The target is the DNA repair protein RecO from Negativicutes.

Target sequence: MAQYQTEAILVATRDWGEADKMVTLFSREYGKITAFANGARRPKSPLAGGMQLFTHLDVRLAAGKNYDSVKQCEIKHSFRHVQEDFNCMAYGTFIAELVAELCPERQPEPQVFDLLVEVLIVLSLRNPRMVALAWAWQLLFIMGYYPQFKECVSCGQVLTLPGYFSLTSGGCVCTTCDHNDLLEVSDKIYNFITCLLHIDWKNPVEFTVSGTVLMQTEKILMEYLTHCLDKPLKSMNFIKQVSGVMQSGT

Starting minibinder sequence: MSLVYAYLNFTLEETLAFIREVLGMEPDEEKVRKHMDYYRKNYGKEDFEFSWNKTAEELLKENE

Co-folded model of the target and the binder:
Amino acid sequence: MAQYQTEAILVATRDWGEADKMVTLFSREYGKITAFANGARRPKSPLAGGMQLFTHLDVRLAAGKNYDSVKQCEIKHSFRHVQEDFNCMAYGTFIAELVAELCPERQPEPQVFDLLVEVLIVLSLRNPRMVALAWAWQLLFIMGYYPQFKECVSCGQVLTLPGYFSLTSGGCVCTTCDHNDLLEVSDKIYNFITCLLHIDWKNPVEFTVSGTVLMQTEKILMEYLTHCLDKPLKSMNFIKQVSGVMQSGT
Amino acid sequence: MSLVYAYLNFTLEETLAFIREVLGMEPDEEKVRKHMDYYRKNYGKEDFEFSWNKTAEELLKENE
């Protein structure tokens, strides 16, 4: 069996039978990997601690036909503080889901990996809602989904704010072009997005944002992500999830 | 985003169920009530500022 070692973060996990897990690892060297973790649900398993969501680890894998197998893991950072707070856990789940949905299988993205490590460190130390928002906008930028804010996507003229965000064009339309039913991008929204893109994750500087600008920026992001993925994120579709849980919990 | 929506639009029991069943955590009911009160008071207000440096716990202290 061909075996290999890699640095990875666990971004998804699913129980498999009585004792096992199927995991999604985001590897620095190999990109997104689907792997089987034999016995990982057993308390005494050497894999039990490492096969948890958000764990940053060194892992040894055996290559397989449909998925790989986890042979060993060594925890580099558990991010326990994220898992101890339900607000951080909710936003951490969103952060991990974006990797699972936007990063192709087996395509290395070391910049995204290094960013993800920094984001998970900061998540419990700052405002998790704003950390998740900054992560999402930076991830869109890195992955080539960042909207055109500099020129009107309809007429090509230099954009003077406010602009109007077109999901289908991936950018703003100016005031003189047809912009019916498009979300407004004000100076304040644009400046806030720019601030989020320039976060120094190792030495973050305090800033504030109004509730209105924060809400509007989140709305633009969520609608744009839904468009880019052609589906809503599971972490954002919680109304359906909660309804199903309440019904099945009887 | 999703948890803030629950704070604004769900009952307490529905929010507790989300944390328990979707996040796999045992919720702290008192903290959940405080977050619901915080967001219902402050969400979308133009004259209220959200701080990058304030953790979820620290936001609750300011709401007192």
């Amino acid at each position: 069996m061909a075996q290999y070692q890699t640095e990875a973060i666990l971004v998804a996990t699913r129980d498999w039978g009585e004792a096992d897990k199927m995991v999604t690892l985001f590897s620095r060297e190999y990109g997104k990997i689907t792997a089987f973790a034999n016995g990982a649900r057993r308390p005494k398993s050497p894999l039990a601690g490492g096969m948890q969501l958000f764990t940053h680890l060194d892992v040894r894998l055996a290559a397989g036909k449909n998925y790989d197998s986890v042979k060993q893991c060594e925890i580099k950072h558990s991010f326990r503080h994220v898992q101890e707070d339900f607000n951080c856990m909710a936003y951490g789940t969103f952060i991990a889901e974006l990797v699972a949905e936007l990063c192709p299988e087996r395509q290395p993205e070391p910049q995204v990996f290094d960013l993800l490590v920094e984001v998970l460190i900061v998540l419990s130390l700052r405002n998790p809602r704003m950390v998740a928002l900054a992560w999402a906008w930076q991830l869109l930028f890195i992955m080539g989904y960042y909207p055109q804010f500099k020129e009107c996507v309809s007429c090509g003229q230099v954009l003077t704010l406010p602009g109007y965000f077109s999901l289908t064009s991936g950018g703003c339309v100016c005031t003189t072009c047809d912009h019916n039913d498009l979300l407004e991008v004000s100076d304040k929204i644009y400046n806030f997005i720019t601030c989020l893109l320039h976060i120094d994750w190792k030495n973050p500087v305090e800033f504030t944002v109004s509730g209105t600008v924060l809400m509007q920026t989140e709305k633009i992001l969520m609608e744009y992500l839904t468009h880019c993925l052609d589906k809503p994120l599971k972490s954002m579709n919680f109304i359906k999830q909660v309804s199903g849980v309440m019904q099945s919990g009887t | 985003m999703s948890l803030v929506y629950a704070y604004l639009n769900f009952t307490l029991e529905e929010t507790l169920a989300f944390i328990r069943e979707v996040l796999g955590m045992e919720p702290d009911e008192e903290k959940v009530r405080k977050h619901m009160d915080y967001y219902r008071k402050n969400y979308g207000k133009e004259d209220f500022e959200f701080s990058w440096n304030k953790t979820a716990e620290e936001l609750l202290k300011e709401n007192e």

All structures and binding effects described here were predicted by computation, not measured.

Round 1 made the substitution F48L, in the loop before the binder's strand, and predicted affinity was lower than that of the starting design. The F48 backbone had hydrogen-bonded to target G211, whereas the variant could not be placed reliably. Leucine offers the same backbone, so that contact did not explain the decline. The starting design remained the current lead.

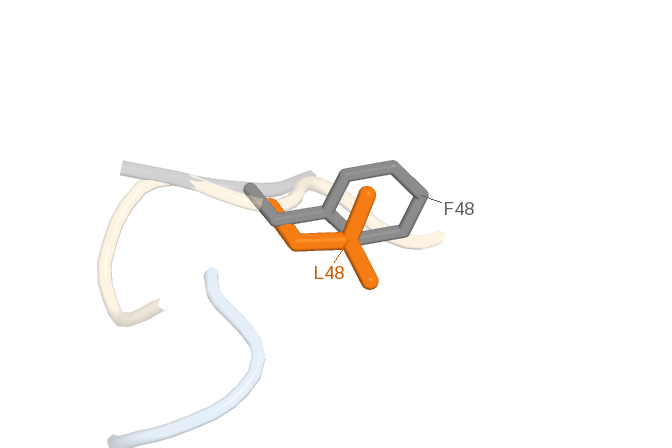
F48L, with the old side chain gray and the new one orange; target residues, blue in other close-ups, are too distant to be drawn. Each close-up shows one of several predicted models, with close polar atoms joined by dashes; a bond that most other predictions lack is treated as absent in the text.

Round 2 modeled W52L, in the loop after the strand, and it appeared to impair binding severely. W52 had nestled among target R126, M130, V131, A134, I199, W201, P204 and F207, with backbone hydrogen bonds to N127, E206 and F207. The variant had no dependable bound structure. Leucine was probably too small for this largely hydrophobic pocket, and W52 stayed.

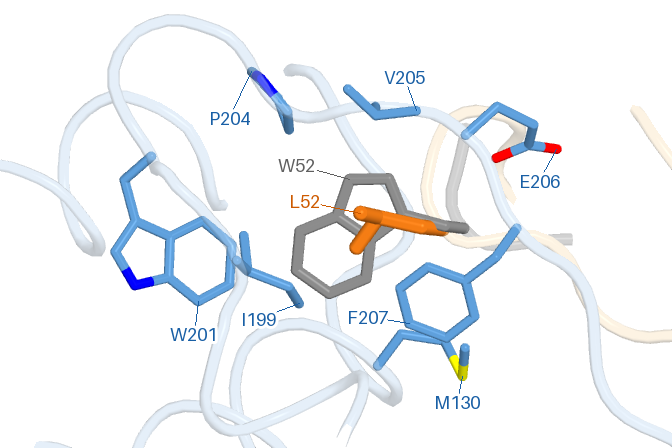
W52L among target residues including M130, I199, W201 and F207.

Introducing L23Q into helix 2 in round 3 brought a large decline in predicted binding. L23 had rested against target F86, M89 and A90, and with glutamine no convincing complex emerged. A polar amide presumably suited this nonpolar patch poorly. The substitution was discarded.

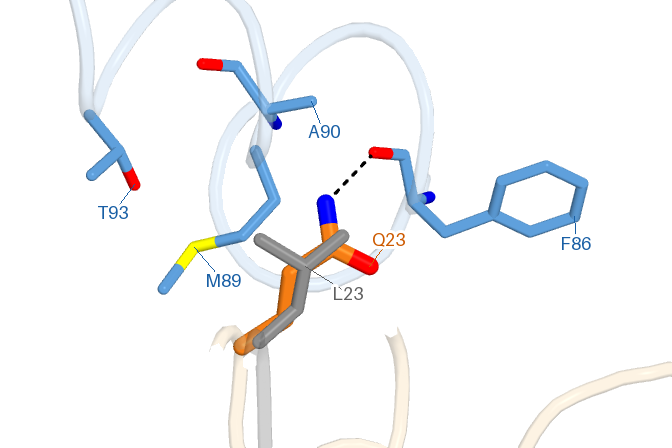
L23Q beside target F86, M89, A90 and T93.

With S51D in the strand and W52F beside it, round 4 retained the predicted affinity of the current lead. S51 had hydrogen-bonded to target N127 and E206, while D51 lay against T208 instead. F52 lost target A134, W201 and P204 but reached V205 and kept the rest of the pocket, suggesting that a smaller aromatic ring could serve. Neither substitution was adopted in this round.

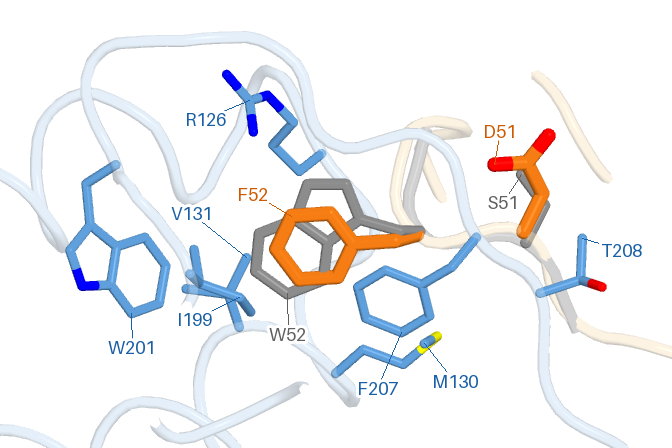
S51D and W52F with target residues including R126, M130, F207 and T208.

As for E14R, made in helix 2 in round 5, the binder was predicted to bind worse. Both side chains touched target V242, but binder Y5 and A6 lost contact with target F238, and binder E21 with target V245. The charge reversal may have disturbed the fit along this target helix, and E14 was kept.

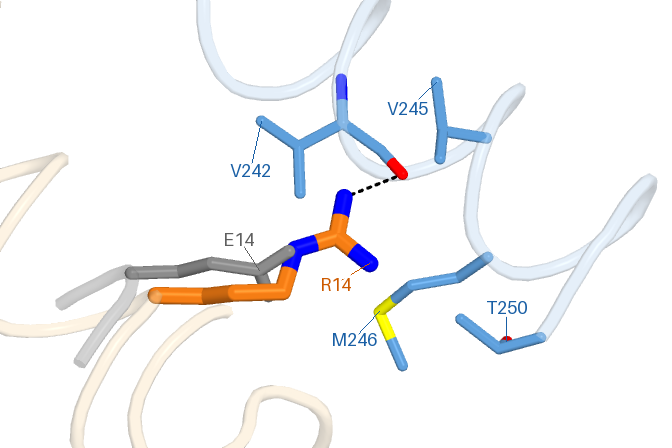
E14R near target V242, V245, M246 and T250.

In round 6, G44D, in the loop following helix 3, seemed to help modeled binding. Glycine and aspartate made the same backbone hydrogen bond to target T212, so the contacts offered no explanation. One possibility was that replacing a flexible glycine steadied the loop. This variant became the current lead.

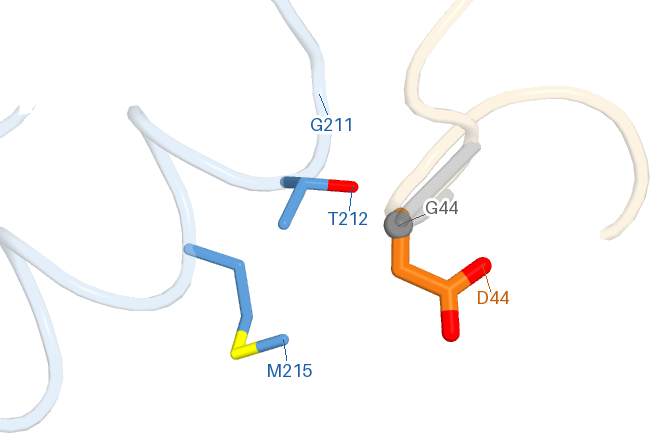
G44D near target G211, T212 and M215.

Round 7 combined H35Y in helix 3 with W52F, and predicted affinity was higher than that of the current lead. Like histidine, Y35 lay against target F86 and N87 and hydrogen-bonded to N87. F52 gave up target A134 and W201 but preserved the other pocket contacts and the backbone bonds, while binder N53 gained packing against target R126. Neither substitution could be credited alone, and both were carried forward.

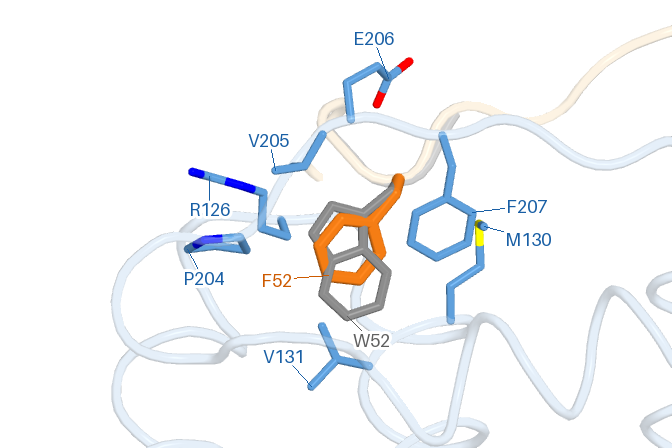
W52F with target residues including R126, M130, V131 and F207.

Round 8 modeled K31F in helix 3 with Y43D in the following loop, and the pair appeared to impair binding. F31 touched target F86, as lysine had. At position 43, packing against target M215 gave way to a salt bridge with R129, while binder Y5, A6 and F10 lost contacts along the target helix bearing F238. A new salt bridge thus did not guarantee a gain, perhaps because charged groups must shed water to pair. Both substitutions were dropped.

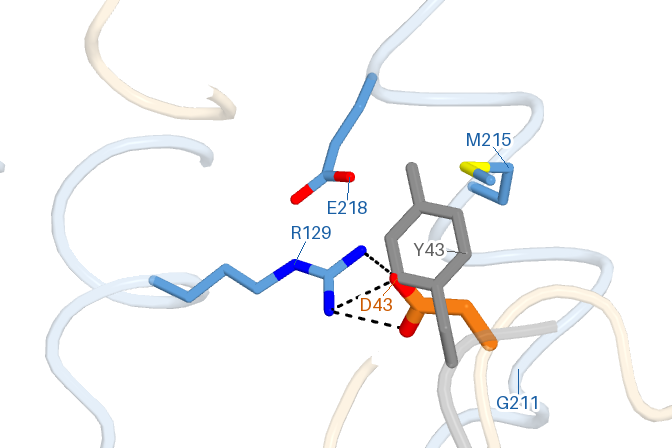
Y43D with target R129, G211, M215 and E218.

Introducing the loop substitutions D44R and K45L in round 9 produced no appreciable shift in predicted binding. The old residues had only grazed target G211 and T212, and the new ones made no lasting contact. Tolerance of arginine suggested that the earlier gain from D44 owed little to its negative charge. The current lead was unchanged.

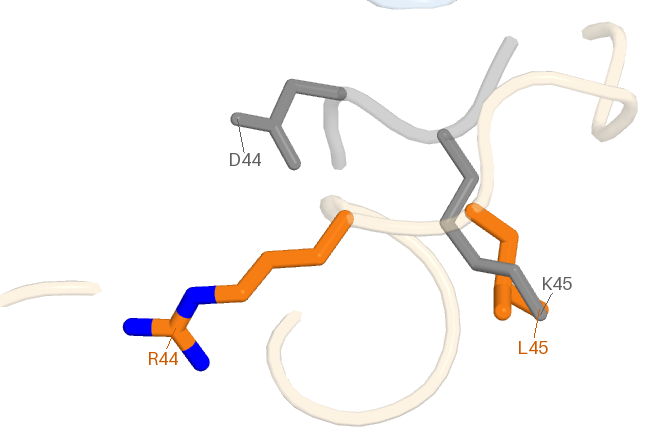
D44R and K45L, with the old binder overlaid on the new pose and no target residue near enough to draw.

With L23K in helix 2, round 10 saw predicted affinity fall far below that of the current lead. Leucine had contacted target F86 and A90, whereas the lysine variant found no reliable placement. Together with L23Q, this implied that the patch needed a hydrophobic partner, since burying either an amide or a charge is costly. L23 stayed.

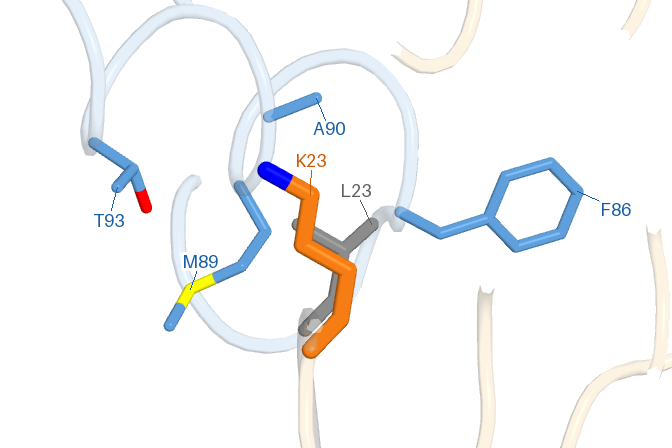
L23K overlaid on the earlier design's pose, with target F86, M89, A90 and T93.

As for A6L in helix 1 and A56L in helix 4, paired in round 11, the binder was expected to bind about as well as before. The leucines met the same target residues as the alanines, F238 for position 6 and N87 and P128 for position 56. Gains elsewhere came with losses, including the hydrogen bond from binder Y35 to target N87. The extra bulk seemed merely tolerated and was not kept.

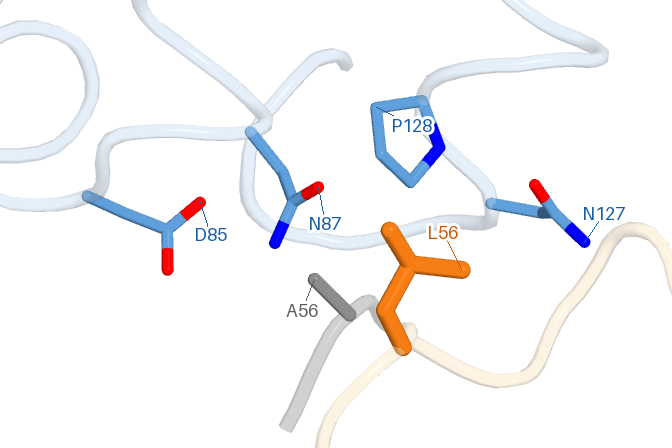
A56L beside target D85, N87, N127 and P128.

In round 12, I19V in helix 2 seemed to hurt modeled binding. Valine still reached target F86, but being one carbon smaller, it may have covered the ring less snugly. Binder M1 and A6 also lost their contacts with target M236 and F238, respectively. Isoleucine was retained.

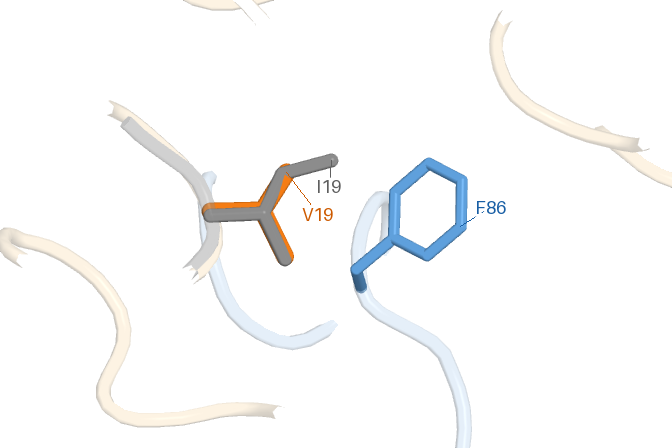
I19V beside target F86.

Round 13 placed F52Y in the pocket-binding loop, and predicted affinity was about the same as that of the current lead. Tyrosine kept target R126, M130, I199 and F207 and the backbone bonds to N127 and F207, though it lost V131, P204 and the bond to E206. The pocket apparently accepted several aromatic side chains. F52 stayed in place.

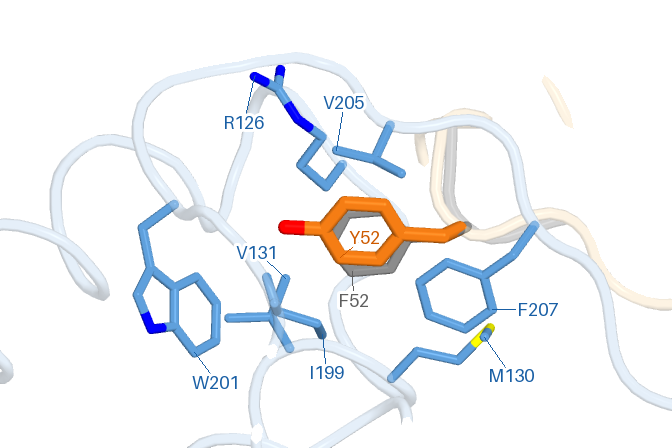
F52Y with target residues including R126, M130, I199 and F207.

Round 14 modeled Y43I in the loop with F50H in the strand, and the pair appeared to weaken binding. Position 43 exchanged target M215 for R129. H50 preserved the backbone bond to target V209 and the contact with L214 but lost G211. Either the more polar ring or the loss of Y43, also replaced in round 8, might have been responsible. Neither substitution was kept.

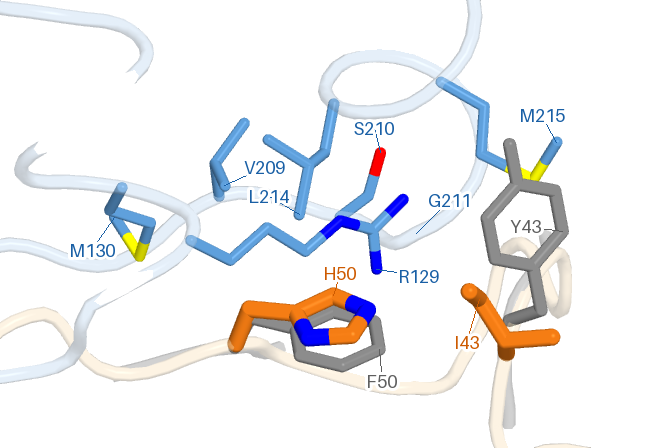
Y43I and F50H with target residues including R129, V209, L214 and M215.

Introducing L3I into helix 1 in round 15 gave an improvement in predicted binding. Isoleucine kept leucine's contacts with target F86, N87 and A90 and added Y91, while binder L23 regained target M89. Because the two side chains are isomers, the benefit probably came from shape, with branching nearer the backbone fitting this surface better. The variant became the current lead.

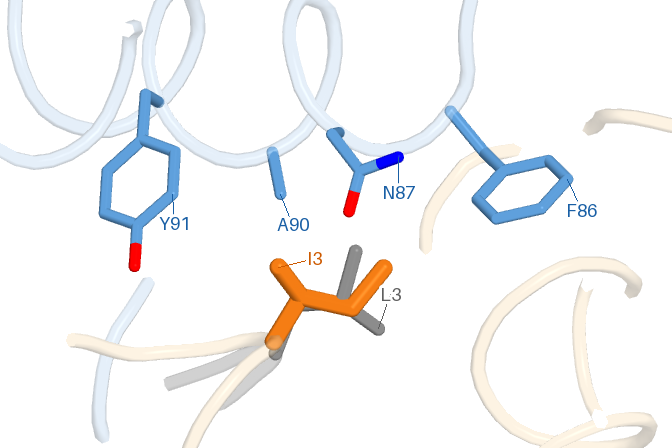
L3I against target F86, N87, A90 and Y91.

With F18Y in helix 2, round 16 improved predicted affinity over the current lead. Both rings lay against target F238 and V242, and the new hydroxyl showed no hydrogen bond to the target. Elsewhere, binder S2 bonded to the backbone of target A90 and replaced binder I3 against target Y91, and binder K45 regained a backbone bond to target G211. The benefit may therefore have come from a small resettling of the binder. Y18 was carried forward.

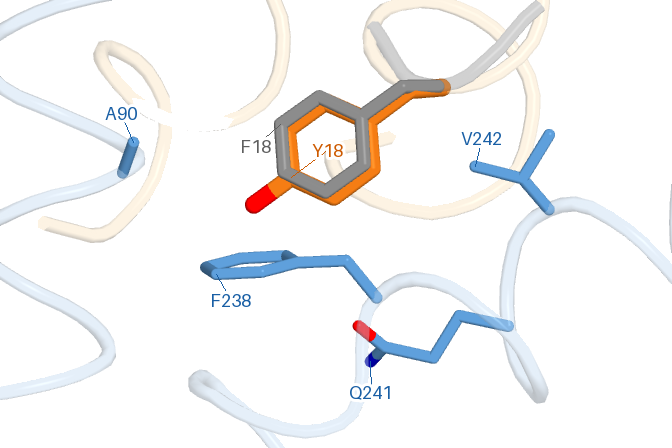
F18Y with target A90, F238, Q241 and V242.

As for the loop substitution N53D in round 17, the binder was predicted to bind about as well as before. A hydrogen bond to target R126 became a salt bridge, but the new carboxylate also sat near the negative charge of target E206. Attraction and repulsion plausibly canceled, and N53 was retained.

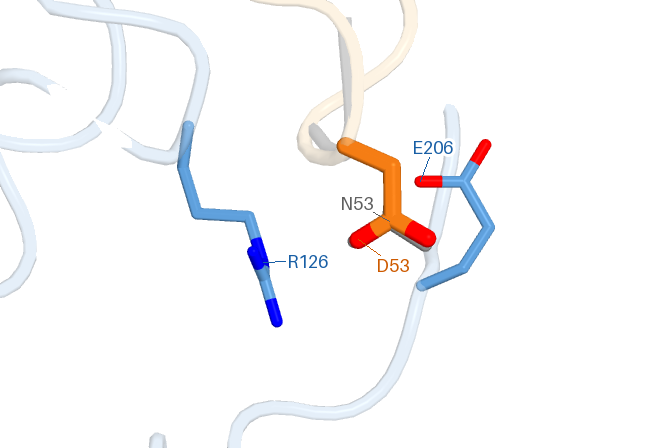
N53D with target R126 and E206.

In round 18, F10W in the loop after helix 1, together with F52L, seemed to hurt modeled binding. W10 left target F238, kept V242, and gained I239 and a hydrogen bond to S243. L52 held its backbone bonds but packed against only target M130 and F207. An underfilled pocket would agree with round 2, although the effect of W10 could not be separated. The pair was discarded.

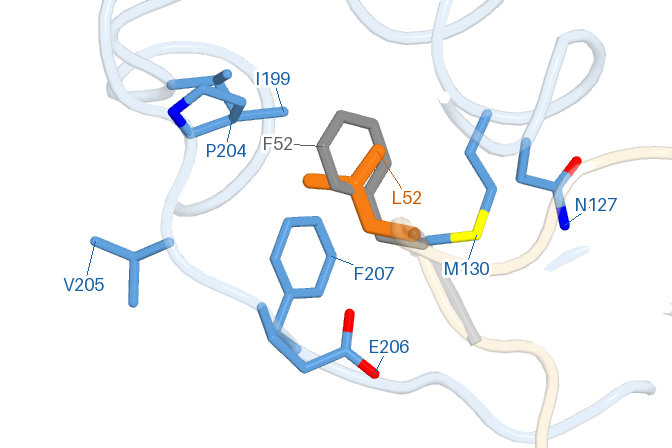
F52L with target residues including N127, M130, I199 and F207.

The best design overall came from round 16. It carried L3I, F18Y, H35Y, G44D and W52F, and was predicted to bind far better than the starting design.

Final sequence: MSIVYAYLNFTLEETLAYIREVLGMEPDEEKVRKYMDYYRKNYDKEDFEFSFNKTAEELLKENE

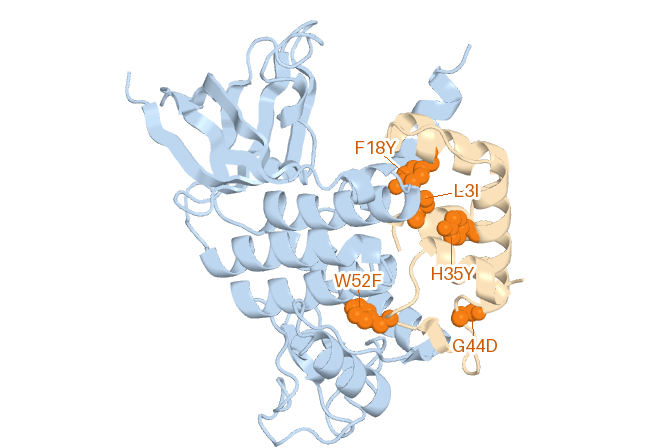
The final complex, with the target pale blue, the binder pale orange and the side chains changed from the start shown as orange spheres.

Taken together, the predictions favored hydrophobic cover for target F86, N87, M89 and A90, supplied by isoleucine at binder positions 3 and 19 and leucine at 23, with Y35 alongside. In the pocket around target M130 and F207, they favored an aromatic residue at binder position 52, next to a strand whose F50 backbone paired with target V209. Against target F238 and V242, the preferred design placed binder F10, E14 and Y18, with tyrosine outperforming phenylalanine at 18. In the binder's long loop, aspartate was preferred to glycine at 44, though apparently not for its charge.

The changes most strongly disfavored in the binder were a polar or charged residue at 23 and leucine in place of tryptophan at 52. The predictions also argued against valine at 19, arginine at 14, leucine at 48 and, less certainly, replacing Y43. Designs with a new salt bridge to target R126 or R129 showed no predicted gain, so well-fitted nonpolar packing and preserved backbone hydrogen bonds appeared to be the better priorities.